# Side-chain changes in a nanobody designed against Cas2

The target was the CRISPR-associated endoribonuclease Cas2 from a Thermoprotei archaeon.

Target sequence: MRVVVVYDISNDNKRFKLASELKRLGLSRIQRSAFTGMLDSSRLRDLYRICERYASDSRDIIHTFVLCGYDWSRRRAFGTYERRVVENVVLV

Starting nanobody, numbered sequentially along the chain: QVQLQESGGGLVQAGGSLRLSCAASGTIFSNDDFGWYRQAPGKEREFVAAIEYNGIPAYADSVKGRFTISRDNAKNTVYLQMNSLKPEDTAVYYCAVEVNDSSRFFFTDYWGQGTQVTVSS

This is the structural model for those sequences.
Amino acid sequence: MRVVVVYDISNDNKRFKLASELKRLGLSRIQRSAFTGMLDSSRLRDLYRICERYASDSRDIIHTFVLCGYDWSRRRAFGTYERRVVENVVLV
Amino acid sequence: QVQLQESGGGLVQAGGSLRLSCAASGTIFSNDDFGWYRQAPGKEREFVAAIEYNGIPAYADSVKGRFTISRDNAKNTVYLQMNSLKPEDTAVYYCAVEVNDSSRFFFTDYWGQGTQVTVSS
Repeated sequence: MRVVVVYDISNDNKRFKLASELKRLGLSRIQRSAFTGMLDSSRLRDLYRICERYASDSRDIIHTFVLCGYDWSRRRAFGTYERRVVENVVLV
Repeated sequence: QVQLQESGGGLVQAGGSLRLSCAASGTIFSNDDFGWYRQAPGKEREFVAAIEYNGIPAYADSVKGRFTISRDNAKNTVYLQMNSLKPEDTAVYYCAVEVNDSSRFFFTDYWGQGTQVTVSS
């Protein structure tokens, strides 16, 4: 299942920990407070548990969206940006 | 290719100070958000500090008031000033950057090799 997760978390430590948890589930960042990826049913339940834990402050909010493949294939991105990797080879 | 090189680690007595540097290449430095992370033996890597492209910093609660992150766009370098060091600050410190790859939708993490900080009591 394709998921999109967007959030507004005010505490810096919590926000960075949430991002780390989402990466561990296999999600990838697409914007400063937005992640996407393919999750099976088990990992989607884990995502919901994580979201409940991290949205405990009265001003924090997390939205999750489950998309079918067709809706995902119709996505568009807009913005003025340059390729951030200067060379074709990425060193690890 | 993205390359990050940390420096400035070493051995220091508790209450002392160190300044870590992270020199970056292969990115459009002024557009990137950078972070410092640390890992003590047998523990998971943890967030320490981050600085946005516009200079806005963020800190873990354990280091607020003691550590200061900064950036120098002219030198393509991010700094971590560590004051009032404690033995629990002992770890390998990693610089990291998330870079938008050739796909507009996905960011890839790049990590330095790390620099050891040891705080003796």

All structures and effects described here were computed, and none was measured in the laboratory.

## 1. Ala58→Gly/Asn100→Trp

In the nanobody's CDR2, Ala58 rested against Asp12 and Phe16 of a target helix, while Asn100 in CDR3 only grazed the target's Tyr81 and Arg84. Replacing both was predicted to boost binding, and the changes were kept. Trp100 packed against Tyr81, and Gly58 made little contact. The nanobody shifted, bringing its Phe47 onto target Ser20 and its Tyr53 onto target Arg83. A larger aromatic surface and more room beside the helix may both have helped.

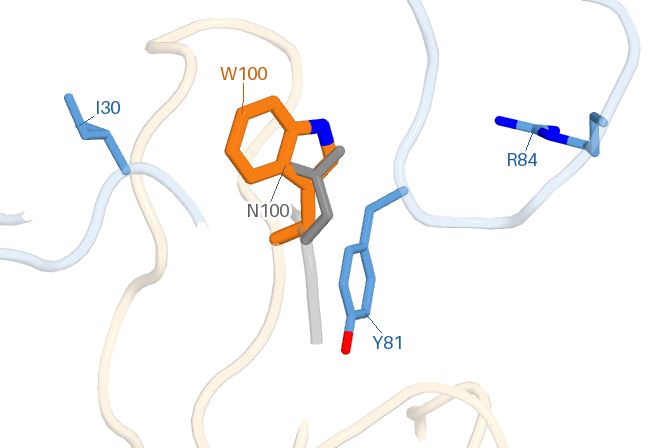
Asn100→Trp near Ile30, Tyr81 and Arg84, with the old side chain in gray, the new one in orange and target residues in blue. Here and below, any dashes link polar atoms that lie close in one sampled model; only those that persist from model to model count as bonds in the text.

## 2. Phe107→Ala/Asp109→Thr

Phe107 in CDR3 lay against the target's Arg29, Ile30 and Tyr81, with a backbone-to-backbone hydrogen bond to Arg29. Nearby Asp109 formed a salt bridge with target Lys23. Predicted affinity fell, and the changes were discarded. The complex could not be modelled with confidence, so no new contacts could be described. Losing the ring, the charge or both probably removed an anchor.

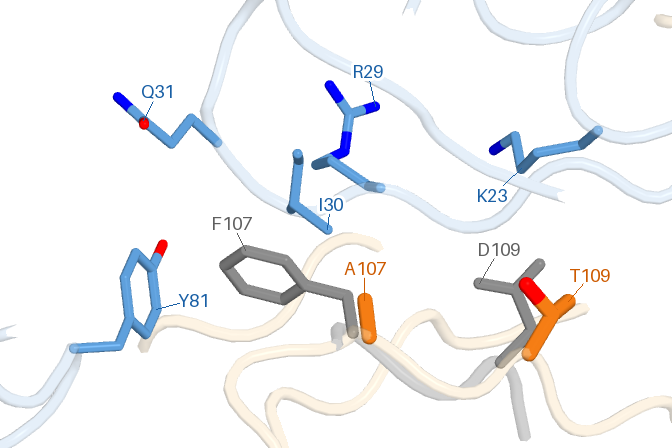
Phe107→Ala/Asp109→Thr beside the target's Lys23, Arg29, Ile30 and Tyr81.

## 3. Asn31→Tyr/Asp33→Glu

In CDR1, Asn31 brushed the target loop from Tyr81 to Arg83, and Asp33 had no steady partner in the current pose. The predicted effect was positive, and both changes were carried forward. With the nanobody repositioned, Glu33 packed on target Phe16 and formed salt bridges with Lys23 and Arg29, whereas Tyr31 found no lasting contact. Glutamate's extra methylene plausibly brought the charge within reach of this basic pair, although the change was not tested alone.

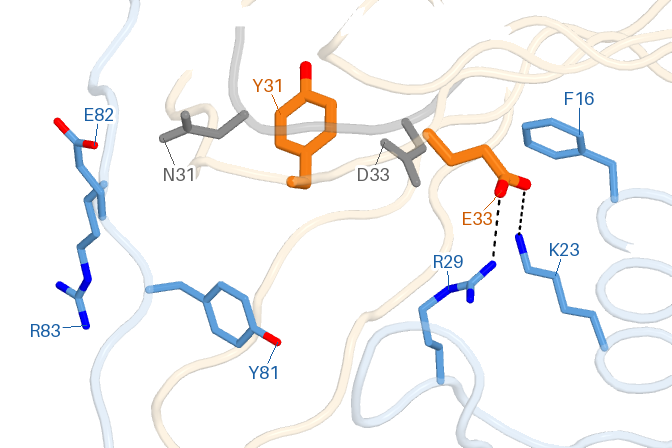
Asn31→Tyr/Asp33→Glu with target residues including Phe16, Lys23, Arg29 and Tyr81.

## 4. Ile56→Arg/Phe105→Gly

Ile56 in CDR2 touched the target's Asp12, and Phe105 in CDR3 covered its Ala77. By the model, the variant was less likely to bind, and it was dropped. Arg56 still met Asp12 but lay close to target Arg15, where like charges may have repelled. Gly105 scarcely reached the target. The nanobody's Glu33 also lost its salt bridge to Lys23, and its Arg104 lost a backbone hydrogen bond to target Arg75.

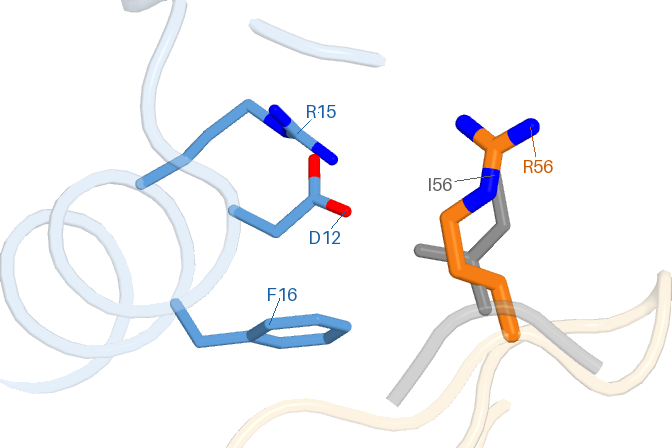
Ile56→Arg beside the target's Asp12, Arg15 and Phe16.

## 5. Glu52→Gln/Ile56→Gln

These CDR2 residues faced the target helix, Glu52 against Phe16 and Ile56 against Asp12. The pair of glutamines was predicted to diminish binding and was not retained. Both contacts survived, and Gln56 even added a hydrogen bond to Asp12, so the contacts did not explain the result. Removing a negative charge near target Arg32, or a hydrophobic side chain near Phe16, may have been costly.

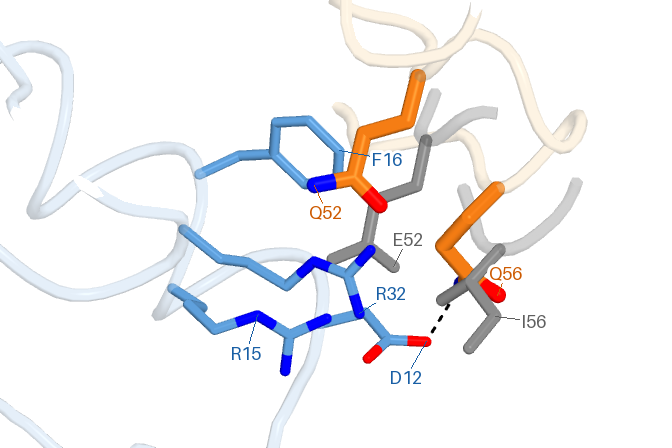
Glu52→Gln/Ile56→Gln among the target's Asp12, Arg15, Phe16 and Arg32.

## 6. Phe106→Asp

Phe106 in CDR3 packed against Ile30 and Thr36 on the target's strands and against its Trp72. Aspartate here lowered predicted affinity, so the best design so far stood. Asp106 touched Ser28 and Ile30 but no longer reached the other two residues. Pressing a carboxylate against a largely nonpolar surface probably cost it water without supplying a charged partner.

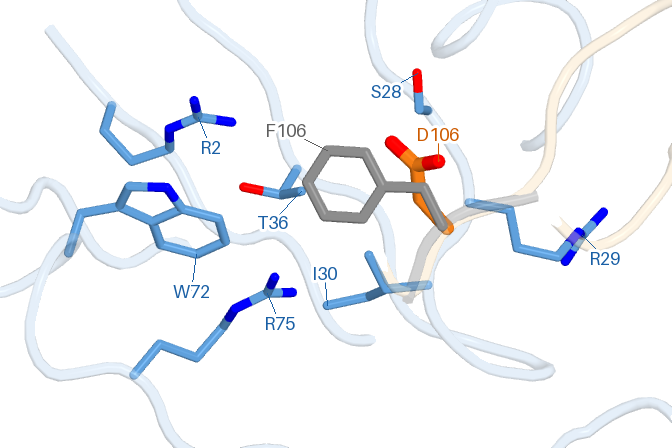
Phe106→Asp with target residues including Ser28, Ile30, Thr36 and Trp72.

## 7. Pro57→Thr/Phe106→Val

Pro57 in CDR2 only skimmed the target's Asp12, Asn13 and Phe16, while Phe106 still lay on its Ile30, Thr36 and Trp72. The model judged this variant more likely to bind, and it became the best design so far. Thr57 remained peripheral, but neighbouring Ile56 now packed on Phe16. Val106 touched target Ser28 and Ile30, just as aspartate had, suggesting that nonpolar character mattered more here than size. The benefit could have come from either change.

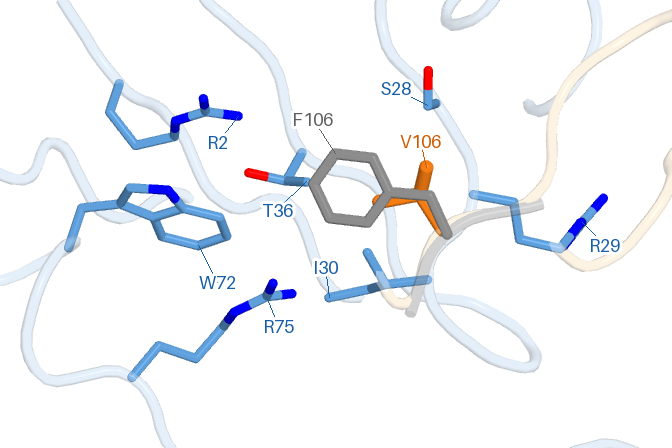
Phe106→Val with target residues including Ser28, Ile30, Thr36 and Trp72.

## 8. Thr27→Ser/Gly58→Ser

Thr27 in CDR1 lightly touched the target's Val86 and Glu87, and Gly58 just met its Asn13 and Phe16. Predicted affinity fell sharply, and both serines were rejected. Ser27 made only faint contacts, while Ser58 packed on target Asp12 and hydrogen-bonded to Arg15. However, the nanobody moved: its Glu33 lost the salt bridges to Lys23 and Arg29, and its Phe47 left target Lys17. A side chain at position 58 may have levered it away from these more valuable contacts.

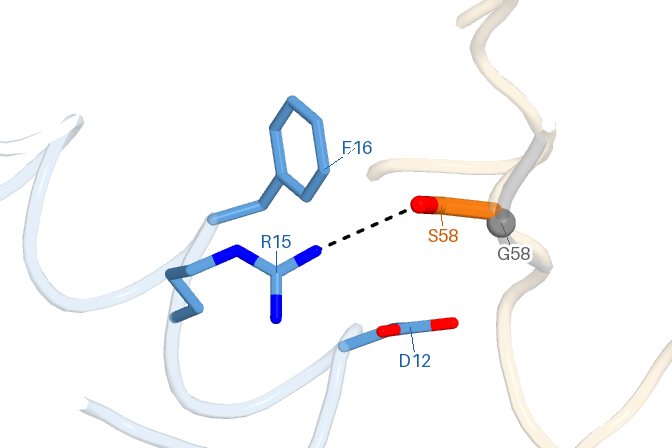
Gly58→Ser near the target's Asp12, Arg15 and Phe16, with the old binder superimposed on the new pose.

## 9. Asp32→Asn/Trp100→Phe

Both residues engaged the target's Tyr81, Asp32 from CDR1 through a hydrogen bond and Trp100 through packing. The predicted effect was neutral, and the best design so far was unchanged. Asn32 gave up the hydrogen bond, Phe100 stayed against Tyr81, and the nanobody's Ser30 joined it there. Either both changes mattered little or their effects cancelled.

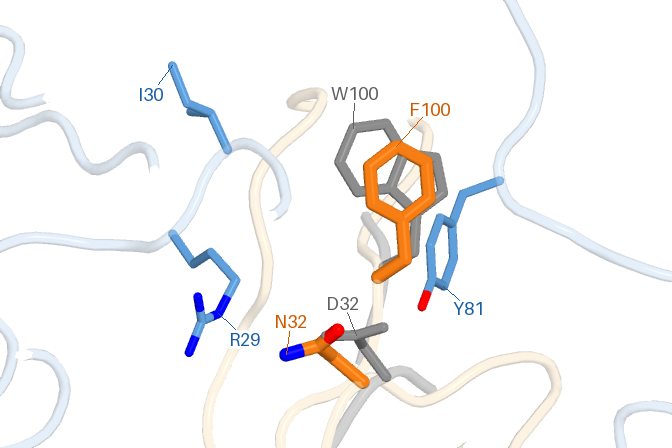
Asp32→Asn/Trp100→Phe beside the target's Arg29, Ile30 and Tyr81.

## 10. Thr27→Ile/Ile56→Trp

Thr27 sat at the fringe of the interface near target Val86 and Glu87, and Ile56 packed on target Phe16. The predicted effect was strongly negative, and neither change was kept. Ile27 had no steady contact, while Trp56 lay on the target's Asp12 and Arg15 instead of Phe16. Despite gains elsewhere, including a hydrogen bond from nanobody Tyr53 to target Arg32, Glu33 parted from Lys23 and Phe47 from Lys17. The indole may have been too bulky, although this was also another large predicted loss accompanying the removal of Thr27.

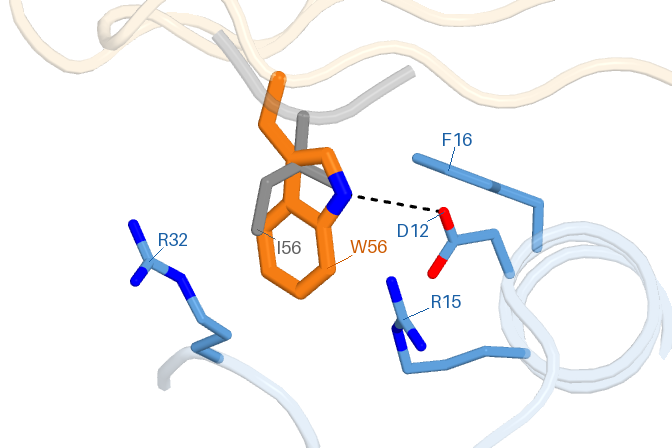
Ile56→Trp among the target's Asp12, Arg15, Phe16 and Arg32.

## 11. Tyr31→Leu/Phe105→Gly

Tyr31 made glancing contact with the target's Tyr81, Arg83 and Arg84, and Phe105 rested on its Ala77. Predicted affinity held roughly steady, and the variant was set aside. Leu31 and the nanobody's Phe29 packed on Tyr81, and Gly105 made a backbone hydrogen bond to target Arg75, perhaps balancing the loss of the Glu33 salt bridge to Lys23. A ring at position 105 thus appeared dispensable, which cast more suspicion on Arg56 in step 4.

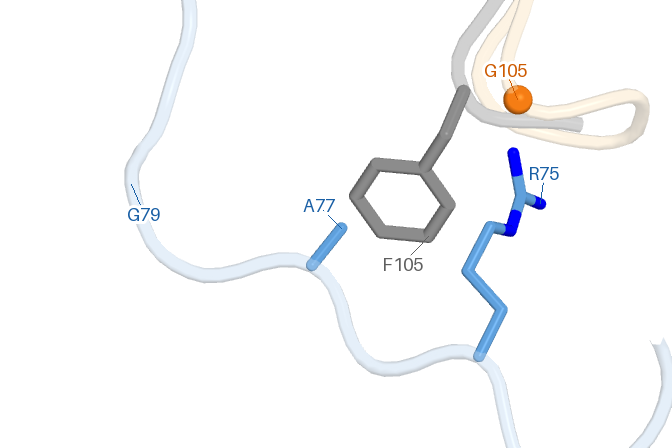
Phe105→Gly near the target's Arg75, Ala77 and Gly79.

## 12. Asp32→Asn

Asp32, hydrogen-bonded to the target's Tyr81, was now changed alone. Predicted affinity rose, and Asn32 was adopted. It lost that bond and only grazed target Arg29, so the contacts offered no clear explanation. A neutral amide may have been easier to accommodate beside the nanobody's acidic Glu33 and Glu98. Since step 9 differed only by Trp100→Phe, the smaller ring had apparently cancelled this benefit.

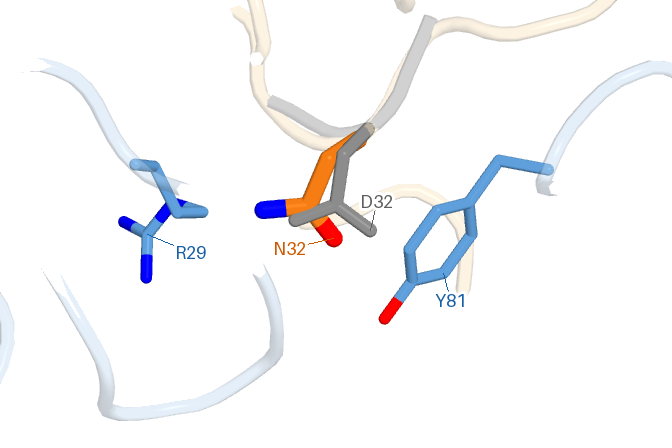
Asp32→Asn beside the target's Arg29 and Tyr81.

## 13. Glu98→Asp/Phe105→Leu

Glu98 in CDR3 packed against the target's Lys23 and Arg29 and formed salt bridges with both, while Phe105 touched its Ala77. Together the changes were predicted to boost binding, giving a new best design so far. Asp98 kept the salt bridges with a shorter side chain, and Leu105 contacted target Arg75 as well as Ala77. The nanobody's Ser30 gained a hydrogen bond to the backbone of target Arg83. The smaller residues may have allowed a closer fit, but their contributions were not separated.

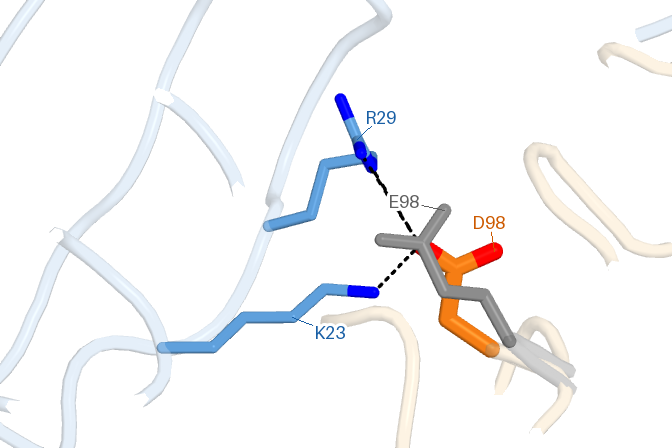
Glu98→Asp facing the target's Lys23 and Arg29.

## 14. Phe29→Tyr/Ser30→Pro

In CDR1, Phe29 hardly touched the target's Arg83, whereas Ser30 hydrogen-bonded to the backbone of its Tyr81 and Arg83. By the model, the variant was about as likely to bind as before, and it was not taken further. Tyr29 packed on target Glu82 and Pro30 on Arg83. This packing seemed to compensate for hydrogen bonds that proline could not donate.

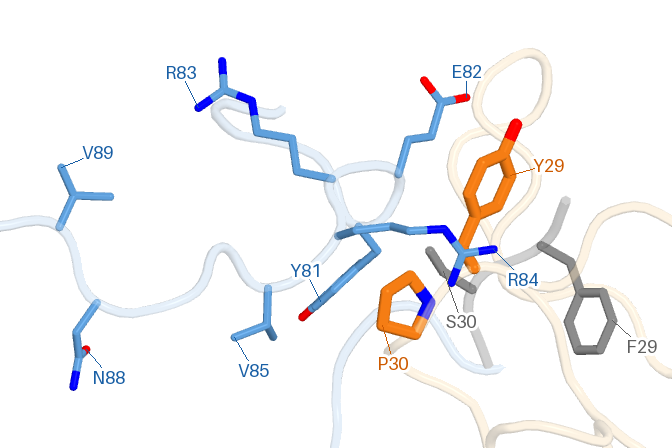
Phe29→Tyr/Ser30→Pro along target loop residues including Tyr81, Glu82 and Arg83.

## 15. Ile28→Asn/Glu33→Asp

Ile28 in CDR1 brushed the target's Arg83 and Val85, while Glu33 lay on its Phe16 and paired with Lys23 and Arg29. The predicted effect was negative, and the changes were dropped. Asn28 had no steady contact. Asp33 paired with target Arg32 instead, as in the starting design, and the pose shifted, breaking hydrogen bonds from nanobody Ser30 and Ser102 to target Arg83 and Glu82, respectively. Aspartate was probably too short to hold glutamate's partners.

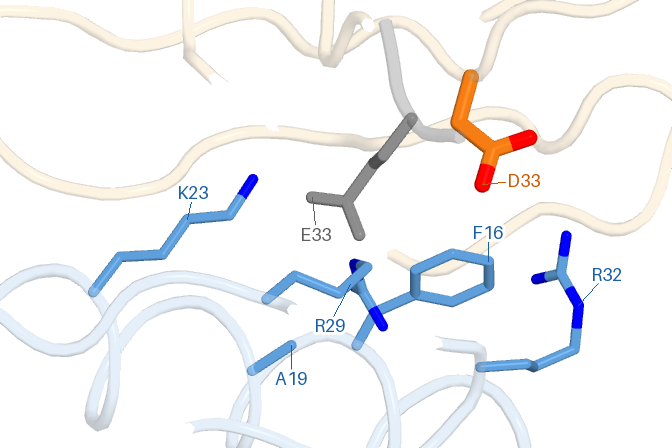
Glu33→Asp among the target's Phe16, Lys23, Arg29 and Arg32.

## 16. Ile28→Arg/Glu33→Asp

The same positions were changed again, with Ile28 starting near target Arg83 and Val85, and Glu33 engaging Phe16, Lys23 and Arg29. This variant was less likely to bind, by the model, and was discarded. Arg28 brought a like charge close to Arg83. Asp33 again switched to target Arg32, the pose moved, and the same hydrogen bonds broke. The repetition pointed to position 33, although both variants also lacked Ile28.

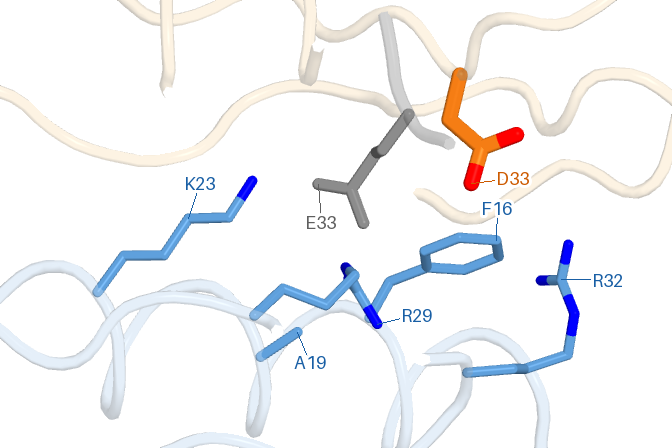
Glu33→Asp with the target's Phe16, Ala19, Lys23, Arg29 and Arg32.

## 17. Thr27→Leu/Leu105→Trp

Thr27 now had no steady contact with the target, and Leu105 packed on its Arg75 and Ala77. The changes were predicted to diminish binding greatly and were rejected. Leu27 likewise found no partner, while Trp105 lay on target Ala77 and Phe78, leaving Arg75. The nanobody's Ile28 reached target Val89, but its Ser30 and Ser102 lost their hydrogen bonds to Arg83 and Glu82. Tryptophan may have crowded CDR3. Alternatively, Thr27 may have supported the shape of CDR1, since every variant lacking it showed a large predicted loss.

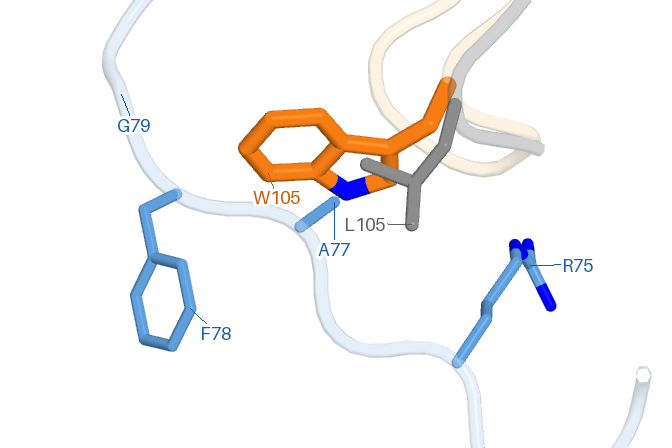
Leu105→Trp near the target's Arg75, Ala77, Phe78 and Gly79.

## What the predictions favored

The best design overall came from step 13 and was far more likely to bind than the starting nanobody, by the model, with a confidently predicted interface. It carried Asn31→Tyr/Asp32→Asn/Asp33→Glu/Pro57→Thr/Ala58→Gly/Glu98→Asp/Asn100→Trp/Phe105→Leu/Phe106→Val.

Final nanobody: QVQLQESGGGLVQAGGSLRLSCAASGTIFSYNEFGWYRQAPGKEREFVAAIEYNGITGYADSVKGRFTISRDNAKNTVYLQMNSLKPEDTAVYYCAVDVWDSSRLVFTDYWGQGTQVTVSS

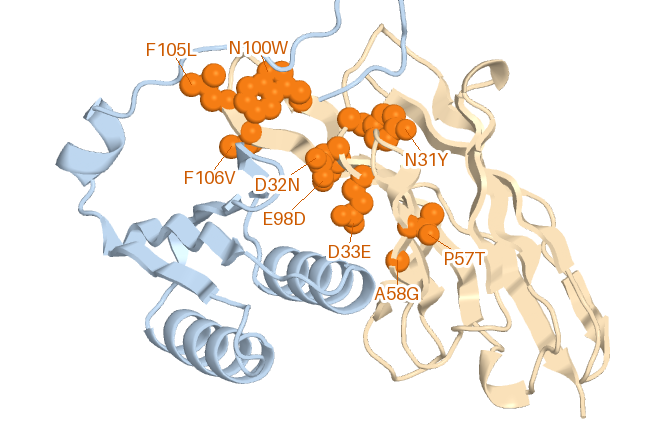
The whole final complex, with the target in pale blue, the nanobody in pale orange and side chains that differ from the start as orange spheres.

The predictions favored acidic side chains around the target's Lys23 and Arg29. The nanobody's Glu33 and Asp98 paired with both, and Asp109 with Lys23. Length appeared to matter, since position 33 was best served by glutamate whereas aspartate sufficed at 98. Glu44 and Glu52 supplied further salt bridges, to target Arg24 and Arg32, while neutral asparagine was preferred to aspartate at nanobody position 32.

Nonpolar packing carried much of the rest. The nanobody's Phe47, Ala50 and Ile56 gathered around target Phe16, with glycine favored at 58 beside the helix. Phe107 lay along the strand bearing target Arg29 and Ile30, and Trp100 appeared to suit target Tyr81 better than phenylalanine did. Moderately sized hydrophobic residues served at 105 and 106.

The predictions disfavored aspartate at nanobody position 106, the one liability shown by a lone change. Paired changes also argued against removing Phe107 and Asp109 together, replacing Thr27, introducing tryptophan at 56 or 105, and placing arginine beside the target's Arg15 or Arg83. New contacts were no guarantee of higher predicted affinity, particularly when they came at the expense of the Glu33 salt bridges.